Scientist: The target is a limonene-1,2-epoxide hydrolase domain-containing protein from Alphaproteobacteria: MMTNRDQALAFIELWSRRDLDAILAAMTDDCFYHNIPWPPLVGRDAIREGLAMFVGDAEAIDWRVLHAAETPDGAVLTERLDRFLIKGQWIEMPVMGTFELRDGLIARWRDYFDAAQFQQAMAALA

The starting antibody Fv, numbered sequentially along each chain, is: VH: QVQLVQSGAEVKKPGSSVKVSCKASGGSLTYIIIHWVRQAPGQGLEWIGRIVFYNGDTNYNQKFKGRATITADKSTSTAYMELSSLRSEDTAVYYCARRMYLFGELRFYWGQGTLVTVSS VL: QIQLTQSPSSLSASVGDRVTITCSASSSVYDVYWYQQKPGKAPKAWIYYTSYLVSGVPSRFSGSGSGTDYTLTISSLQPEDFATYYCQQDHRGIRTFGGGTKVEIK

Predicted structure:
Amino acid sequence: MMTNRDQALAFIELWSRRDLDAILAAMTDDCFYHNIPWPPLVGRDAIREGLAMFVGDAEAIDWRVLHAAETPDGAVLTERLDRFLIKGQWIEMPVMGTFELRDGLIARWRDYFDAAQFQQAMAALA
Amino acid sequence: QVQLVQSGAEVKKPGSSVKVSCKASGGSLTYIIIHWVRQAPGQGLEWIGRIVFYNGDTNYNQKFKGRATITADKSTSTAYMELSSLRSEDTAVYYCARRMYLFGELRFYWGQGTLVTVSS
Amino acid sequence: QIQLTQSPSSLSASVGDRVTITCSASSSVYDVYWYQQKPGKAPKAWIYYTSYLVSGVPSRFSGSGSGTDYTLTISSLQPEDFATYYCQQDHRGIRTFGGGTKVEIK
């Protein structure tokens, strides 16, 4: 029986394939996705629009899970180093993420990170 | 830079069909979603449906199921909305619209609108 | 499909007035969007996800609500704010619009 932790890790691994349809199919149709420094995205259409830059523009995605744990109520907590190859340069972002599942699908996903660090990394891609 | 450019105004007879185009340019186009919205003279906004360009997936307002067909041509980055069995109450400006998420900012874009007039 | 009822359908107000527009859904929705439209122009997105202002929208605008009841508020009406405002929801990928609220001078 796969744990919620195992399901969240499998979801993170989907990103290495850069297949946005597969990523969205692993989410509920009302999924709440929140990059905490920015407004949330709710629902598969909004999430598709919000993720298009990363999946469409990235030449490779390598999200490295450093630690993962499941709480007694089934939430999954991860510490990651999220790496994207964009315009020939690796962008690396430390991220703390949380996942909540419903019926084997991601229902809520929050990522905590330093938005200024991200902005600086993207600006350097000039 | 991001633009949605629609085809020109049309005059149609009742019972015929119309096909309005919407060409997208600028920004990332692979995963765009194009929505169609109309507005009859003096009336409010009415959602017709939308298409996901990547896989062709569509959703429609129930009112238009059976009459509206939304398609996309990925090679030209163009969406189409065809409305059949036209009636006088289908006279409206037809808009296409999209969103784009850019580093925590949600941006919205509309085409210029296409007037479709249905008259006998 | 979820119906949105806006209230009032029109209102007259003076510059400087506080204006509140309501949007009621026939069943619970996640969030609403608000659009501003001036005659002869395409609608402009104004507020998304209930309370987030689209870039460039003045801070006198605010949105709030949850479940079935949502509001758009203009704290001090300005001449450029006279327009028709529409709410919209997109629960489960199906969008519907409210009937609009026309905000008029006087």
């Amino acid at each position: 029986m796969m744990t919620n932790r195992d399901q969240a890790l499998a979801f993170i691994e989907l990103w290495s394939r850069r297949d946005l349809d597969a990523i969205l199919a692993a989410m509920t149709d009302d999924c709440f996705y929140h990059n905490i420094p920015w407004p949330p995205l709710v629902g598969r259409d909004a999430i598709r629009e919000g993720l298009a830059m990363f999946v469409g523009d990235a030449e490779a995605i390598d999200w490295r899970v450093l630690h993962a744990a499941e709480t007694p109520d089934g939430a999954v907590l991860t510490e990651r180093l999220d790496r994207f190859l964009i315009k020939g340069q690796w962008i690396e972002m430390p991220v703390m993420g949380t996942f909540e599942l419903r019926d084997g699908l991601i229902a809520r996903w929050r990522d905590y990170f330093d938005a200024a660090q991200f902005q600086q990394a993207m600006a350097a891609l000039a | 830079q991001v633009q949605l450019v629609q085809s020109g105004a049309e005059v149609k007879k009742p019972g015929s069909s119309v096909k309005v185009s919407c060409k997208a340019s600028g920004g990332s186009l692979t995963y765009i979603i194009i929505h169609w919205v109309r507005q009859a003279p003096g009336q409010g906004l009415e959602w017709i449906g939308r298409i996901v360009f990547y896989n062709g997936d569509t959703n429609y307002n129930q009112k238009f199921k059976g009459r509206a067909t939304i398609t996309a041509d990925k090679s030209t980055s163009t969406a189409y909305m065809e409305l059949s069995s036209l009636r006088s109450e289908d006279t409206a400006v037809y808009y296409c619209a999209r969103r784009m998420y850019l580093f925590g900012e949600l941006r919205f874009y509309w085409g210029q609108g296409t007037l479709v007039t249905v008259s006998s | 499909q979820i119906q949105l009822t806006q209230s009032p359908s029109s209102l007259s107000a003076s510059v400087g007035d506080r204006v509140t527009i309501t949007c009621s859904a026939s069943s619970s929705v996640y969030d609403v969007y608000w659009y501003q439209q001036k005659p002869g122009k395409a609608p402009k997105a104004w507020i998304y996800y209930t309370s987030y202002l689209v870039s460039g929208v003045p801070s006198r605008f605010s949105g709030s609500g949850s479940g079935t009841d949502y509001t758009l508020t203009i704290s001090s009406l300005q001449p450029e704010d006279f327009a028709t405002y529409y709410c919209q929801q997109d629960h489960r990928g199906i969008r519907t619009f409210g009937g609009g609220t026309k905000v008029e001078i006087k």

Colleague: All structures and binding effects here come from computation, not measurement.

Scientist: The first trial is VH Gly104Phe, where glycine only grazes target Trp38 and Pro39. What happens?

Colleague: Computed binding holds level, so the starting design remains the template, our best so far. The ring lies against target Trp38 and Gln119, but VH Tyr31 loses target Gly56, perhaps cancelling the gain.

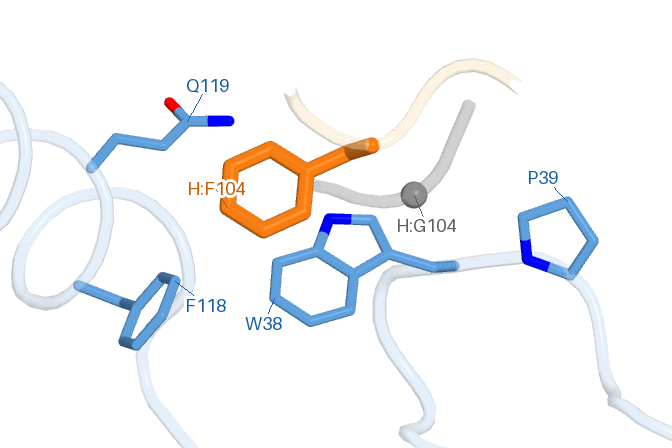
VH Gly104Phe near target Trp38 and Gln119, with the old side chain gray, the new orange and target residues blue. Only one of the repeated predictions is pictured each time, with dashes for its possible hydrogen bonds; the text goes by what most predictions agree on, which may be fewer bonds.

Scientist: VH Tyr31 rests against target Leu20, Ala52, Val55 and Gly56. What about Tyr31Arg?

Colleague: The modelled interaction gets weaker, and no reliable pose emerges. A charged side chain probably suits this largely nonpolar patch poorly.

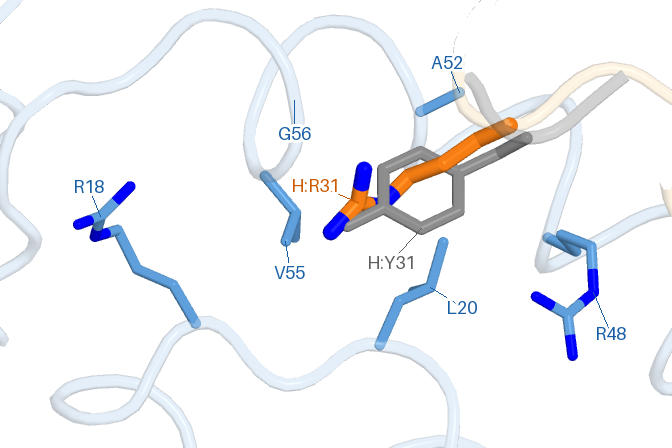
VH Tyr31Arg near target Leu20, Ala52 and Val55.

Scientist: And VH Phe103Lys, replacing a ring that touches target Met53, Phe118 and Met122?

Colleague: Computed binding goes down. The binder's placement is uncertain, but burying a charge among those hydrophobic residues is likely costly.

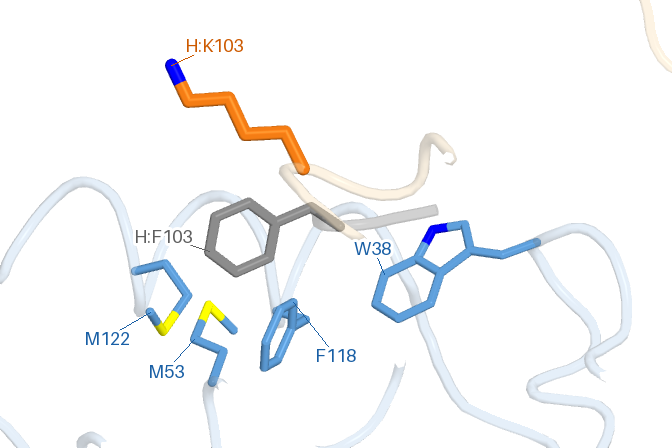
VH Phe103Lys laid onto the template's pose, near target Met53, Phe118 and Met122.

Scientist: VH Ile33 contacts target Asp45, Arg48 and Glu49. What does Ile33Leu do?

Colleague: It strengthens the modelled interaction and enters the template. Leucine keeps the same partners, while VH Tyr54 gains hydrogen bonds to target Asp21 and Arg48, so the benefit may be indirect.

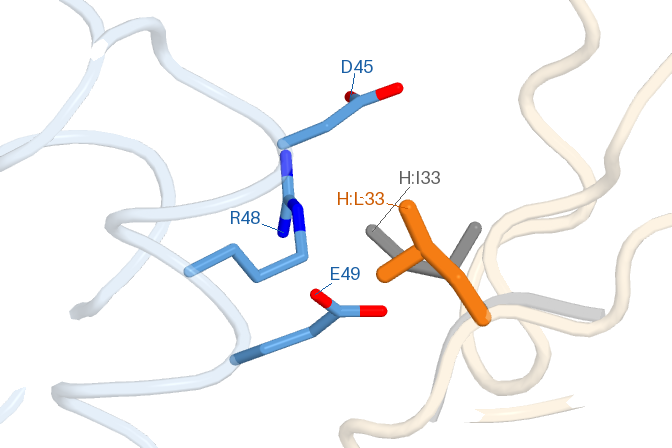
VH Ile33Leu beside target Asp45, Arg48 and Glu49.

Scientist: Then VH Tyr54Ser replaces the tyrosine bonded to target Asp21 and Arg48. How does it fare?

Colleague: Computed binding goes up sharply, making this the template. Serine keeps the Asp21 bond. VH Ser28 now meets target Gly56 and bonds through its backbone to target Asp57, while VH Tyr31 bonds to target Arg18's backbone. Some packing disappears, including VH Phe103 against target Met53. The smaller residue may let the neighbouring loop settle better.

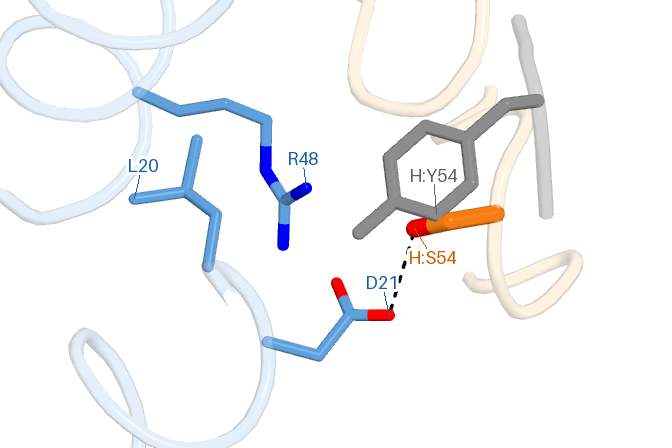
VH Tyr54Ser beside target Asp21 and Arg48.

Scientist: With that serine bonded to target Asp21, what follows from VH Ser54Asn?

Colleague: A weaker modelled interaction, so serine stays. Asparagine bonds to both target Asp21 and Arg48, but the VH Ser28 bond goes, and VH Tyr31 loses target Asp19 and Asp21. Small size seems to matter more here than an extra hydrogen bond.

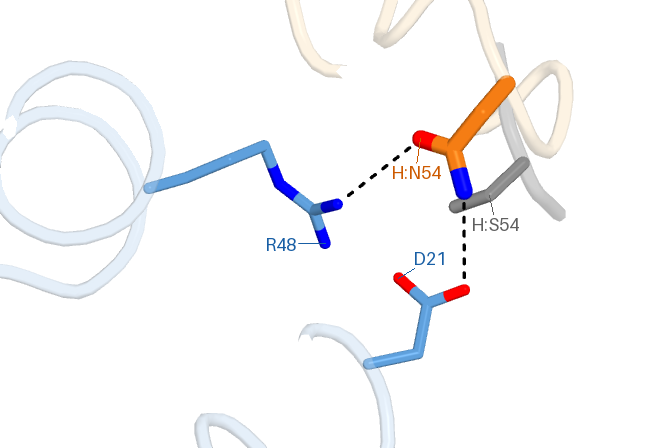
VH Ser54Asn with target Asp21 and Arg48.

Scientist: VH Tyr101 lies against target Leu41 and Gly50. What about Tyr101Lys?

Colleague: Computed binding drops. Lysine keeps Gly50 and reaches target Trp38 but leaves Leu41, a surface that a broad ring probably covers better.

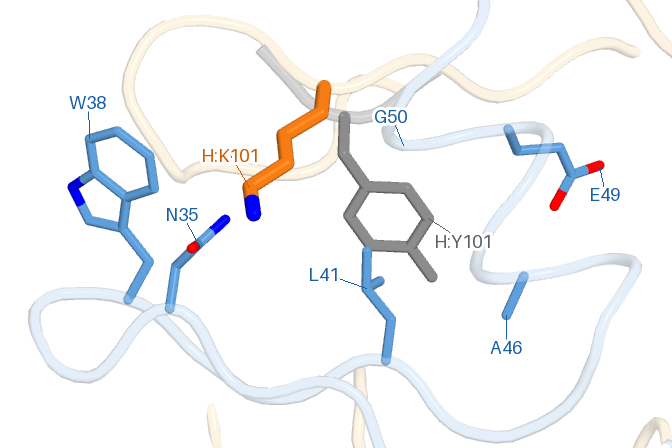
VH Tyr101Lys near target Trp38, Leu41 and Gly50.

Scientist: Next come VH Tyr31Phe, VH Arg50Phe and VL Tyr52His together. Tyr31 bonds to target Arg18's backbone and packs around target Leu20, Arg50 forms a salt bridge with target Asp45, and Tyr52 touches target Pro39.

Colleague: The modelled interaction gets much weaker, with no dependable pose. Losing the hydroxyl's bond and the salt bridge could explain it, but no single edit can be blamed.

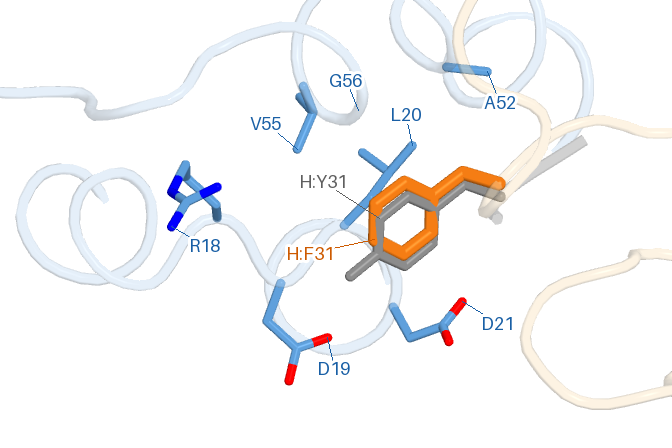
VH Tyr31Phe near target Arg18, Leu20 and Ala52.

Scientist: What about combining VH Tyr31Asn, Ser54Tyr and Met100Phe? Tyr31 covers that same patch, Ser54 bonds to target Asp21, and Met100 touches target Met53.

Colleague: Computed binding goes down. Asn31 retains only target Leu20 and Ala52, Tyr54 finds no lasting partner, and Phe100 merely brushes target Glu49. VH Ser28 also loses its contacts. Any of these losses may contribute.

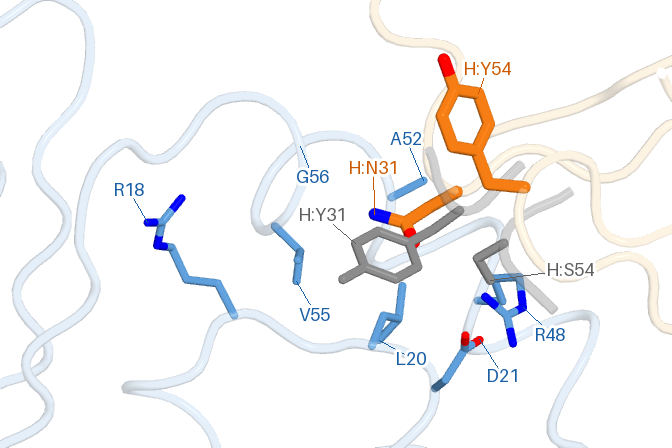
VH Tyr31Asn and Ser54Tyr near target Leu20, Asp21 and Ala52.

Scientist: VL Tyr30 hydrogen-bonds to target Asp30 and packs against it and Val42. Does Tyr30Gln matter?

Colleague: The modelled interaction is essentially unchanged, and the template stays. Glutamine keeps only Val42, suggesting that the Asp30 contact is dispensable.

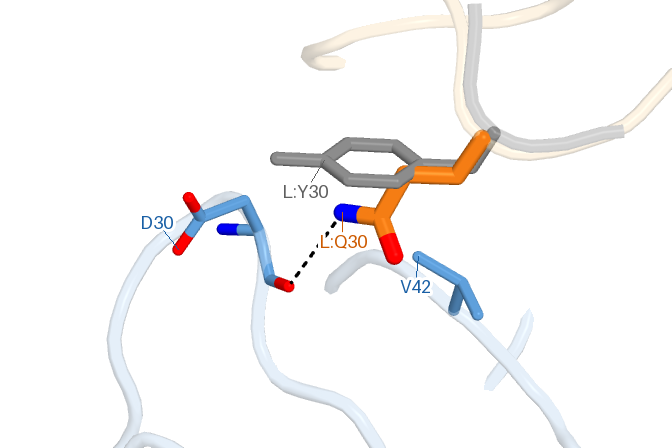
VL Tyr30Gln beside target Asp30 and Val42.

Scientist: And VH Tyr31Leu alone, replacing the ring on target Leu20, Ala52 and Val55?

Colleague: Computed binding falls. Leucine holds no stable contact, and VH Ser28 loses target Gly56 and Asp57. Hydrophobicity alone apparently cannot replace tyrosine's reach and hydroxyl.

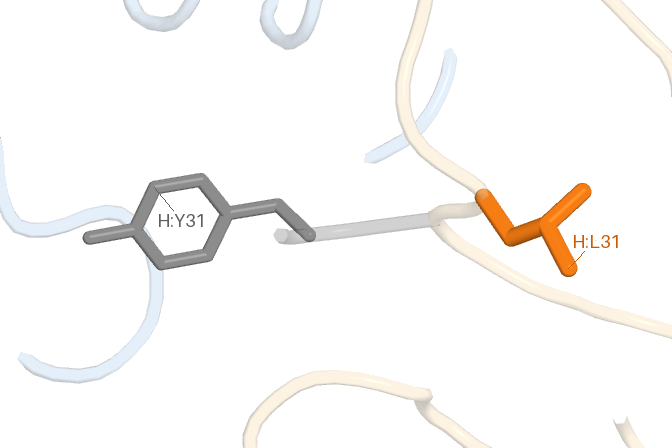
VH Tyr31Leu, with the old binder laid onto the new pose and no target residue close enough to draw.

Scientist: Another trial combines VH Leu33Ile, VH Phe108Ser and VL Asp31Ala. Leu33 touches target Asp45, Arg48 and Glu49, Phe108 has no consistent target contact, and Asp31 skims target Val42.

Colleague: Computed binding goes up, and all three enter the template. Isoleucine keeps the same partners, and neither Ser108 nor Ala31 steadily engages the target. VH Tyr31 gains a bond to target Leu20's backbone, while other bonds disappear. The contacts don't explain the gain. Removing a negative charge near an acidic surface might help, but that edit is never isolated.

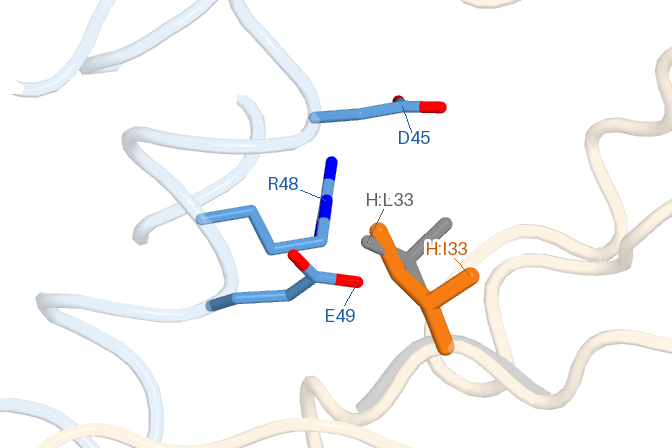
VH Leu33Ile beside target Asp45, Arg48 and Glu49.

Scientist: How about VH Ile33Lys, VH Val52Asp and VL Tyr30Phe? Ile33 sits against target Asp45, Arg48 and Glu49, Val52 against that arginine, and Tyr30 against target Val42.

Colleague: The modelled interaction becomes far weaker. Lys33 and Asp52 form salt bridges with target Asp45 and Arg48 respectively, and Phe30 keeps Val42. But Lys33 also sits near the positive Arg48, VH Arg50 loses its Asp45 bridge, and VH Ser54 loses its bond to target Asp21. The added charges plausibly disrupt an existing network, though each edit's share is unknown.

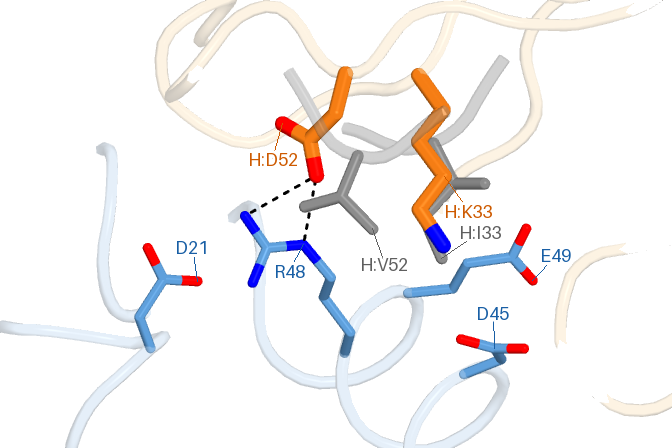
VH Ile33Lys and Val52Asp near target Asp45, Arg48 and Glu49.

Scientist: VH His35 only just reaches target Glu49. What does His35Lys do?

Colleague: Computed binding stays about the same, so the template keeps histidine. Lysine finds no steady target partner. VH Arg99 gains a salt bridge with Glu49, possibly offset by VL Asp90 approaching target Asp45.

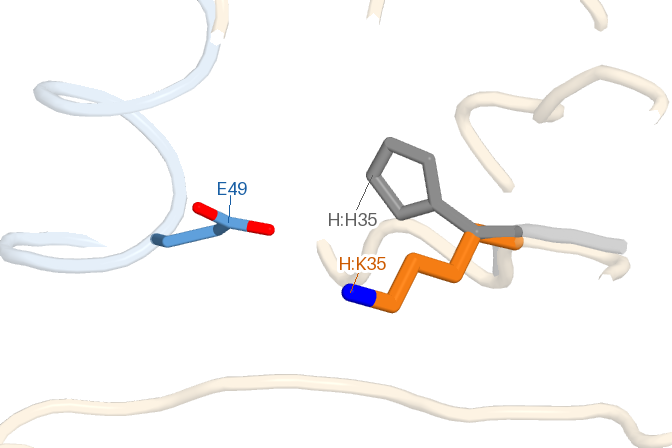
VH His35Lys near target Glu49.

Scientist: Which design is best overall?

Colleague: The current template, whose predicted binding is far stronger than the start's: VH: QVQLVQSGAEVKKPGSSVKVSCKASGGSLTYIIIHWVRQAPGQGLEWIGRIVFSNGDTNYNQKFKGRATITADKSTSTAYMELSSLRSEDTAVYYCARRMYLFGELRSYWGQGTLVTVSS VL: QIQLTQSPSSLSASVGDRVTITCSASSSVYAVYWYQQKPGKAPKAWIYYTSYLVSGVPSRFSGSGSGTDYTLTISSLQPEDFATYYCQQDHRGIRTFGGGTKVEIK

It carries VH Tyr54Ser, VH Phe108Ser and VL Asp31Ala, with isoleucine back at VH position 33. Its interface is confidently modelled.

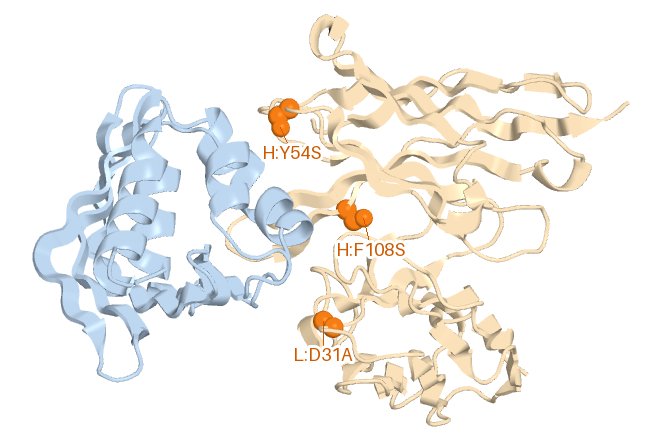
The final complex, with the target pale blue, the binder pale orange and side chains differing from the start as orange spheres.

Scientist: So what does this target want from a binder?

Colleague: The predictions favor aromatic residues on its nonpolar patches: VH Tyr31 on target Leu20, Ala52 and Val55, with its hydroxyl reaching the target backbone, VH Tyr101 on target Leu41 and Gly50, and VH Phe103 on target Trp38, Phe118 and Met122. They also favor small, polar VH Ser54 beside target Asp21. Against target Asp45, Arg48 and Glu49, the better designs keep isoleucine or leucine at VH position 33, VH Val52 and the salt bridge from VH Arg50. VL position 30 tolerates glutamine.

The predictions argue against replacing those VH aromatics with charges, enlarging VH Ser54 and, less certainly, crowding new charges around target Arg48.